# Minibinder design against a YlbF family regulator from Verrucomicrobiota

Target sequence: METNSENSVILEKTRELCQAIIEQLDFQTIRHRVDAFLADESIKLQYQELSDRGAMLQHKQQTGMPLDMAEIAEFEKRREAFLSSPVAQGFLDAQQAMQQVQESVNQYVTKTFELGRMPQKEDFDHGSCGHGCGCSH

Starting binder sequence: NEELEFKLRLLKFQYQMAQNQRFILRFFFARNGSPSSRRLYRRAMKELEGIIKKALKKIKYLSKILKKEEKKQ

All structures and binding outcomes described here were computed, not measured.

## p.Phe6Tyr

The first mutant, p.Phe6Tyr, was predicted to bind much more weakly than the starting design. Phe6, in the binder's first helix, had packed against the target's Leu57, Leu67, Ile72, Phe75 and Glu76, whereas the mutant could not be placed reliably. Tyrosine adds only a hydroxyl, which may have been too bulky or too polar for this mostly hydrophobic patch. The starting design remained the running best.

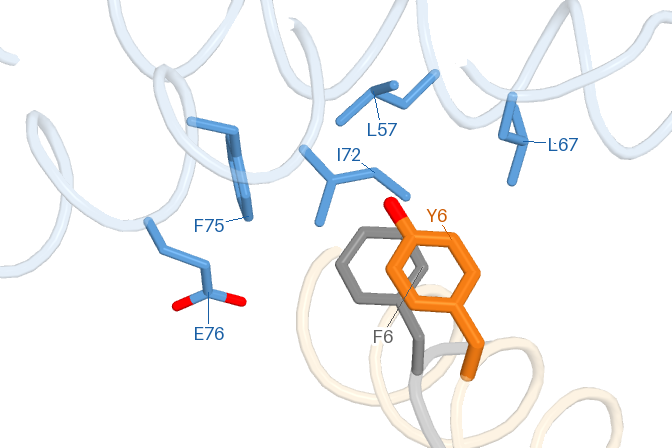
The p.Phe6Tyr change beside target Leu57, Leu67, Ile72, Phe75 and Glu76, with the old side chain in gray, the new one in orange and target residues in blue. These views use one predicted model apiece and draw its polar contacts as dashes; the discussion ignores those that don't recur across predictions.

## p.Lys7Ala, p.Leu10Tyr and p.Arg31His

Computed binding went down sharply with p.Lys7Ala, p.Leu10Tyr and p.Arg31His, and the mutant was discarded. Lys7 had rested on target Gln61, Leu10 had fitted against target Gly54, Leu57, Gln58 and Phe75, and binder Arg31 had sat near the like charge of target Arg31. No dependable pose emerged. Crowding by the tyrosine was a plausible cause, though the changes could not be separated.

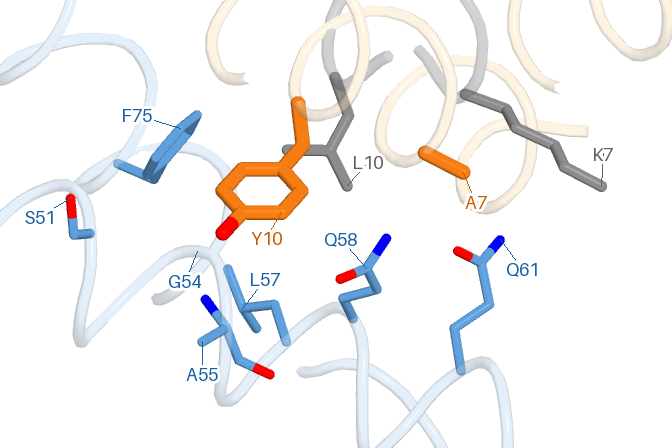
The p.Leu10Tyr and p.Lys7Ala changes with target Gly54, Leu57, Gln58, Gln61 and Phe75.

## p.Gln16Arg

The p.Gln16Arg change was predicted to diminish binding and was not kept. Gln16 had hydrogen-bonded to target Gln95, while the longer arginine lay against target Leu92 instead. Binder Asn20 also lost its hydrogen bond to target Tyr47. New contacts, including binder Phe13 with target Arg79, apparently did not make up for the losses.

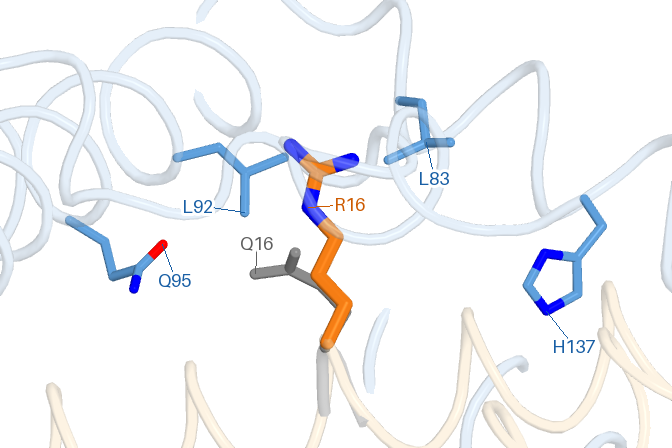
The p.Gln16Arg change with target Leu83, Leu92 and Gln95.

## p.Glu3Gln

On its own, p.Glu3Gln was predicted to be neutral, so the running best stood. Glu3, near the binder's N-terminus, had no consistent target contact, and the glutamine only grazed target Gln61. Binder Gln14 traded packing on target Gln58 for a hydrogen bond to it. The charge at position 3 seemed to matter little.

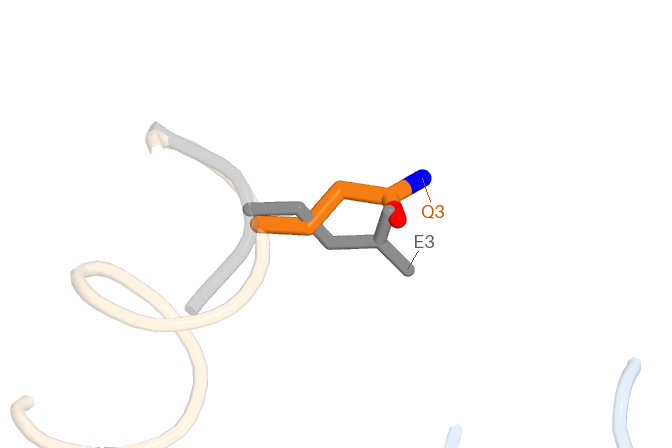
The p.Glu3Gln change, with no target residue close enough to be drawn.

## p.Gln14Glu, p.Gln19Gly and p.Arg31Glu

Combining p.Gln14Glu, p.Gln19Gly and p.Arg31Glu left computed binding about level, and none was retained. Glu14 hydrogen-bonded to target Gln58, replacing Gln14's bond to the backbone of target Gly54. Position 19 stayed in marginal contact with target Gln95. Glu31 turned the like-charge pairing with target Arg31 into a salt bridge, but any benefit may have been small or offset by glycine, which tends to destabilize helices.

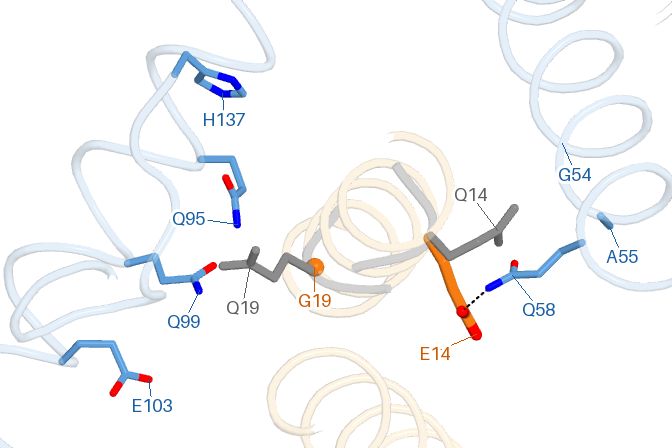
The p.Gln14Glu and p.Gln19Gly changes with target Gly54, Gln58, Gln95 and Gln99.

## p.Arg9Phe, p.Arg22Glu and p.Phe23Met

The mutant carrying p.Arg9Phe, p.Arg22Glu and p.Phe23Met was expected to be a far weaker binder and was dropped. Arg9 had formed a salt bridge with target Glu76, and Arg22 a hydrogen bond with target Gln99. Phe23 had nestled among the target's Ile30, Val34, Phe91, Ala94, Gln95 and Met98. The mutant's position on the target was uncertain, and losing either the polar pairings or the aromatic ring could have been responsible.

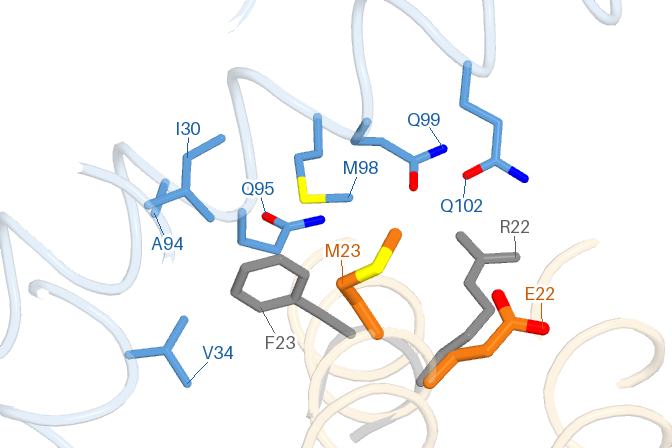
The p.Phe23Met and p.Arg22Glu changes, laid onto the earlier design's pose, with target Ile30, Val34, Met98 and Gln99.

## p.Phe13Leu, p.Arg26Ile and p.Phe27Tyr

Together, p.Phe13Leu, p.Arg26Ile and p.Phe27Tyr were predicted to be strongly deleterious, leaving the running best in place. Phe13 had packed against target Leu50 and Phe75, Arg26 had hydrogen-bonded to target Gln102, and Phe27 had leaned on target Arg31. Leucine offers less surface than phenylalanine, and isoleucine's side chain cannot hydrogen-bond. With no credible model of the complex, the contribution of each change remained unknown.

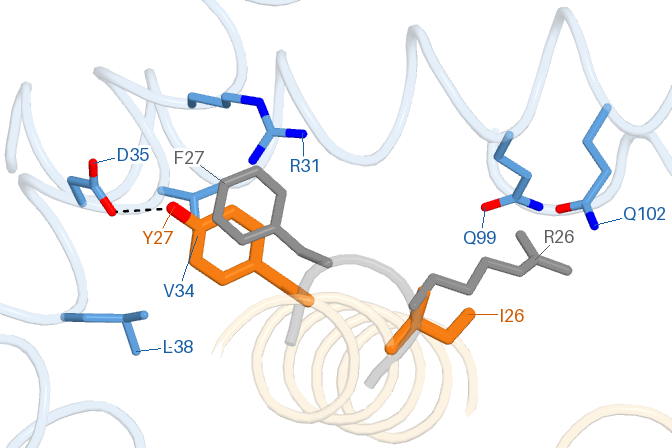
The p.Phe27Tyr and p.Arg26Ile changes with target Arg31, Val34, Asp35 and Gln102.

## p.Met17Glu

The p.Met17Glu change was predicted to boost binding greatly. Met17, midway along the first helix, had packed against target Tyr47 and Ser51. Glu17 stayed against Ser51 and added a hydrogen bond to it. A carboxylate is a good acceptor for a serine hydroxyl, so it probably suited this polar spot better than methionine had. This mutant became the running best.

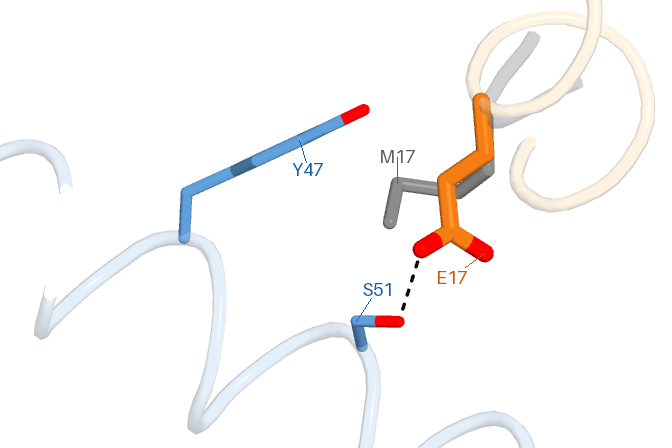
The p.Met17Glu change with target Tyr47 and Ser51.

## p.Gln14Ser, p.Phe28Asn and p.Lys60Leu

With p.Gln14Ser, p.Phe28Asn and p.Lys60Leu added to the Glu17 design, computed binding hardly moved, and they were not adopted. Ser14 hydrogen-bonded to target Gln58, where Gln14 had packed. Asn28 gave up Phe28's contact with target Val34 and merely brushed target Leu38. In the second helix, Leu60 lost Lys60's contact with target Cys129. These positions appeared tolerant, unless gains and losses cancelled.

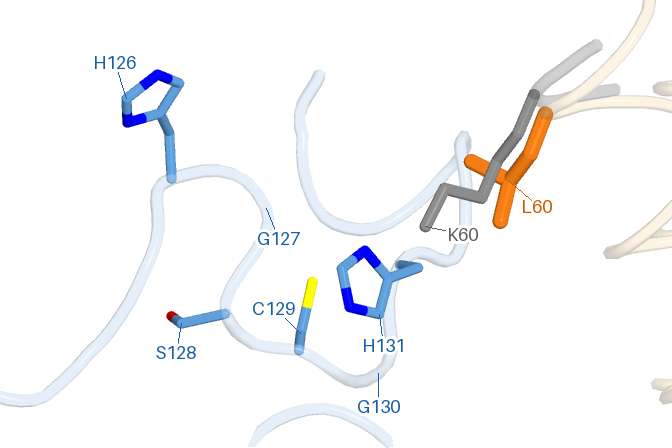
The p.Lys60Leu change with target residues His126 to His131.

## p.Arg9Glu, p.Phe13Lys and p.Leu56Pro

Introducing p.Arg9Glu, p.Phe13Lys and p.Leu56Pro was predicted to diminish binding severely. The mutant had no reliable pose and was set aside. Glu9 put a negative charge where Arg9 had paired with target Glu76, and Lys13 put a positive one where Phe13 had met target Leu50, Ser51 and Phe75. Leu56 had only skimmed target Cys129, but proline could have disrupted the second helix. Any of these might have sufficed.

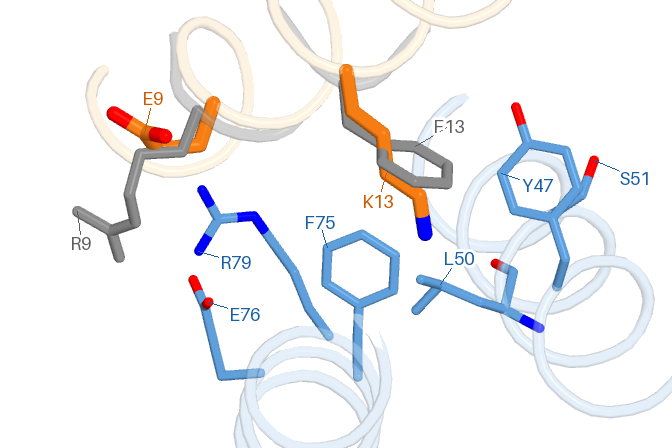
The p.Phe13Lys and p.Arg9Glu changes, laid onto the earlier design's pose, with target Leu50, Ser51, Phe75 and Glu76.

## p.Tyr15Lys

The p.Tyr15Lys mutant was expected to bind about as well as the running best and did not replace it. Tyr15 had made only glancing contact with Cys135 near the target's C-terminus, and the lysine had no lasting partner. The aromatic ring had probably contributed little.

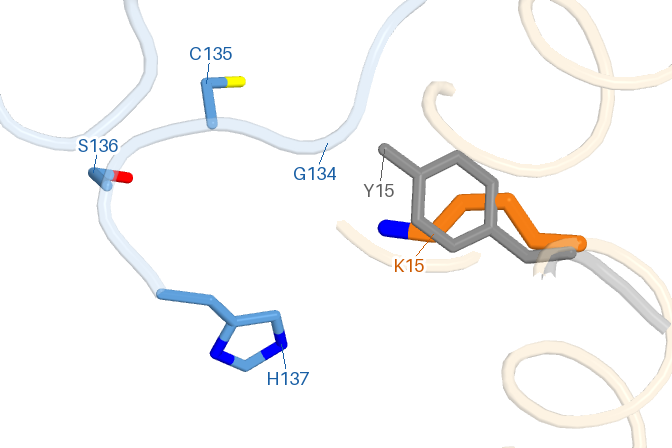
The p.Tyr15Lys change with target Gly134, Cys135, Ser136 and His137.

## p.Lys7His, p.Leu10Ser and p.Leu56Phe

A mutant with p.Lys7His, p.Leu10Ser and p.Leu56Phe was predicted to bind far more weakly and went no further. Its placement was too uncertain to assign contacts. Small, polar serine seemed unlikely to fill Leu10's site beside target Leu57 and Phe75. However, Lys7's contact with target Gln61 was also at stake, and an effect of the peripheral Phe56 could not be excluded.

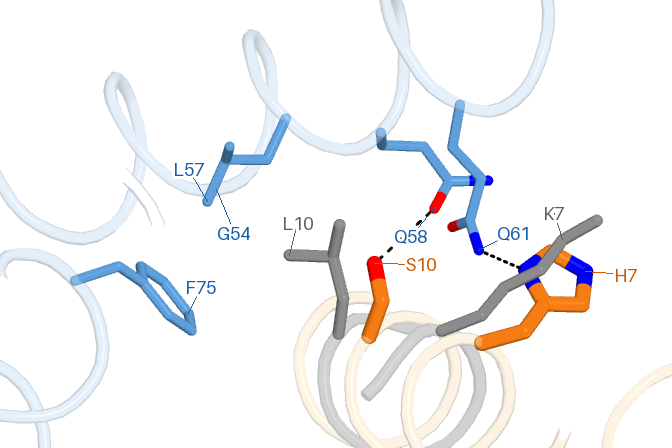
The p.Leu10Ser and p.Lys7His changes with target Gly54, Leu57, Gln58, Gln61 and Phe75.

## p.Leu10Met, p.Glu17Ala and p.Ile24Leu

Computed binding went down when p.Leu10Met, p.Glu17Ala and p.Ile24Leu were combined, so the running best was unchanged. Met10 still reached target Gly54 and Phe75 but no longer Leu57 or Gln58, and binder Phe6 slipped off target Phe75 and Glu76. Ala17 lost the hydrogen bond to target Ser51, while Leu24 preserved the packing on target Phe91. Positions 10 and 17 were therefore the likelier causes.

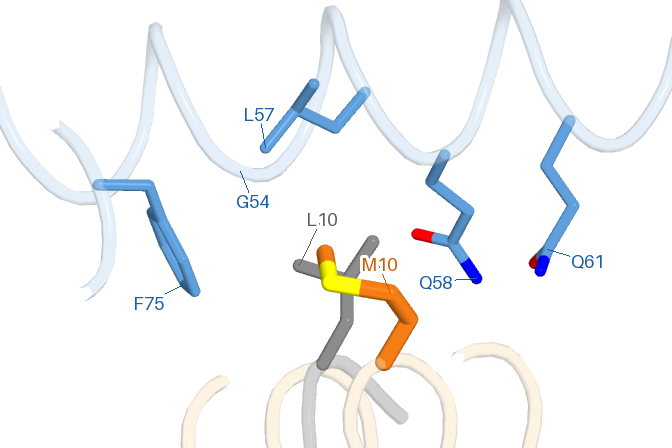
The p.Leu10Met change with target Gly54, Leu57, Gln58, Gln61 and Phe75.

## p.Lys60Arg

The p.Lys60Arg change was predicted to be neutral and was not carried forward. Arginine kept the positive charge but lost the lysine's contact with target Cys129. Leucine had lost the same contact at no evident cost, suggesting that this part of the second helix added little to the interface.

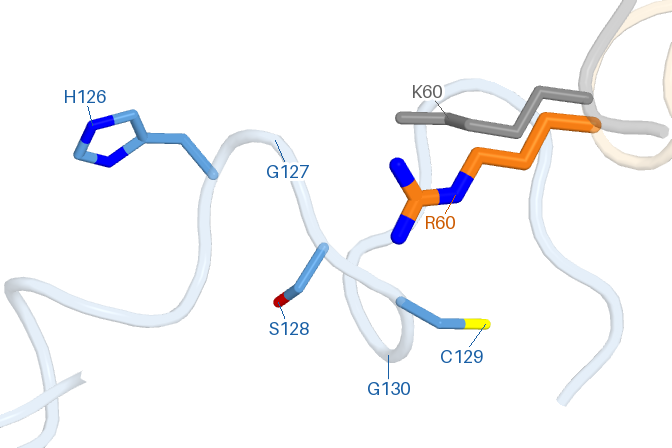
The p.Lys60Arg change with target residues His126 to Gly130.

## p.Glu3Gln, p.Gln19Leu and p.Phe27Val

The combination of p.Glu3Gln, p.Gln19Leu and p.Phe27Val was predicted to be beneficial and became the running best. Leu19 packed against target Gln99, which Gln19 had scarcely reached. The smaller Val27 settled on target Val34, giving up Phe27's contacts with target Ile30, Arg31 and Met98. Gln3 again just grazed target Gln61. Since p.Glu3Gln alone had seemed neutral earlier, the new packing at 19 or 27 was the likelier explanation, though neither change was tested separately.

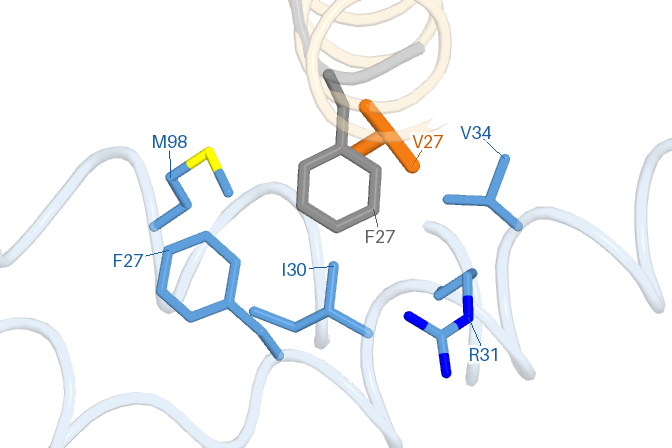
The binder's p.Phe27Val change with the target's Phe27, Ile30, Arg31, Val34 and Met98.

## p.Ser34Asp, p.Ala55Trp and p.Leu66Ile

Adding p.Ser34Asp, p.Ala55Trp and p.Leu66Ile made little difference to computed binding, and they were left out. Binder position 34, in the loop, and position 66, in the second helix, had no steady partner before or after. The large Trp55 reached target Gln58, which alanine had not, and binder Gln14 regained its hydrogen bond to the target Gly54 backbone. The added contacts did not explain the flat result.

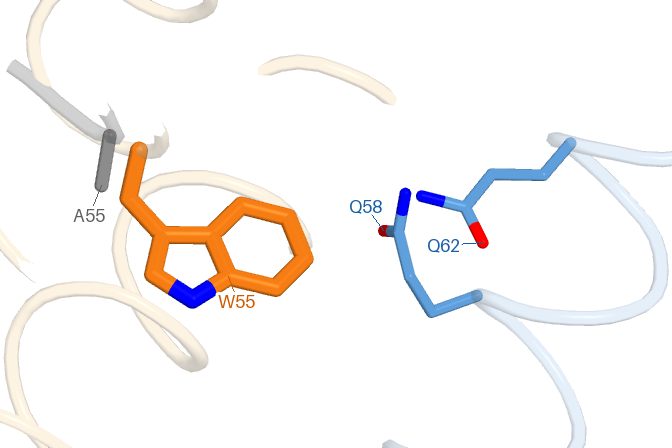
The p.Ala55Trp change with target Gln58 and Gln62.

## p.Glu2Pro

For p.Glu2Pro, the prediction was essentially unchanged binding, and the running best was retained. Neither residue engaged the target consistently. Proline is often tolerated in the first turn of a helix, where a backbone NH is not needed for helical hydrogen bonding, and that probably applied here.

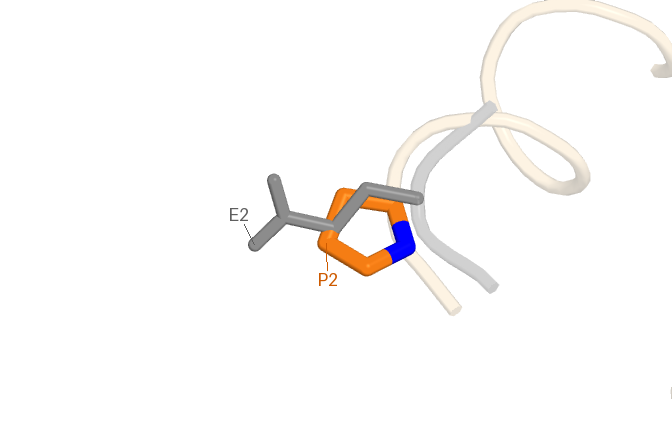
The p.Glu2Pro change, with no target residue near enough to be shown.

## p.Phe6Ile, p.Phe13Met and p.Ile24Ser

The mutant with p.Phe6Ile, p.Phe13Met and p.Ile24Ser was expected to be a much weaker binder and was not kept. Phe6 and Phe13 had both packed on target Phe75 and its surroundings, and Ile24 on target Leu38 and Phe91. No trustworthy pose was found. Removing both rings and making position 24 polar probably eroded hydrophobic packing, although no single change could be blamed.

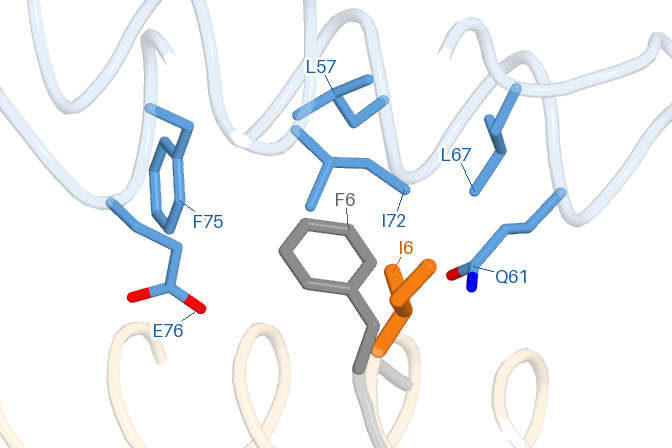
The p.Phe6Ile change, laid onto the earlier design's pose, with target Leu57, Leu67, Ile72 and Phe75.

## The final design

The best design overall carried p.Glu3Gln, p.Met17Glu, p.Gln19Leu and p.Phe27Val. It was predicted to bind far more tightly than the starting design, and its interface was modelled with confidence.

Final binder sequence: NEQLEFKLRLLKFQYQEALNQRFILRVFFARNGSPSSRRLYRRAMKELEGIIKKALKKIKYLSKILKKEEKKQ

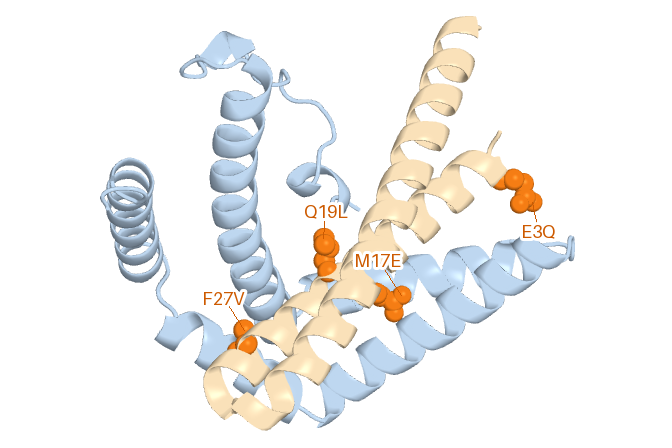
The whole final complex, with the target in pale blue, the binder in pale orange and side chains that differ from the start as orange spheres.

## What the predictions favored for this target

The predictions favored a first helix spanning two hydrophobic patches. At one, binder Phe6, Leu10 and Phe13 gathered around target Phe75, with Leu50, Leu57, Leu67 and Ile72 alongside. At the other, binder Phe23 and Ile24 covered target Phe91 and nearby residues, including Val34, Leu38 and Met98. Leucine at binder position 19 and valine at 27 were favored as part of a combined change.

Between the patches, the models preferred hydrogen-bonding side chains: above all binder Glu17 for target Ser51, along with binder Gln16 for target Gln95 and binder Asn20 for target Tyr47. Binder Arg9 and Arg26 paired with target Glu76 and Gln102, respectively, though neither was changed alone. Binder positions 2, 3, 14, 15 and 60 appeared forgiving.

The clearest things to avoid were tyrosine at position 6 and arginine at 16, each predicted to be deleterious by itself. Every mutant that replaced Arg9, Leu10, Phe13 or Phe23 also lowered computed binding, but always alongside other changes, so the case for preserving each was less direct.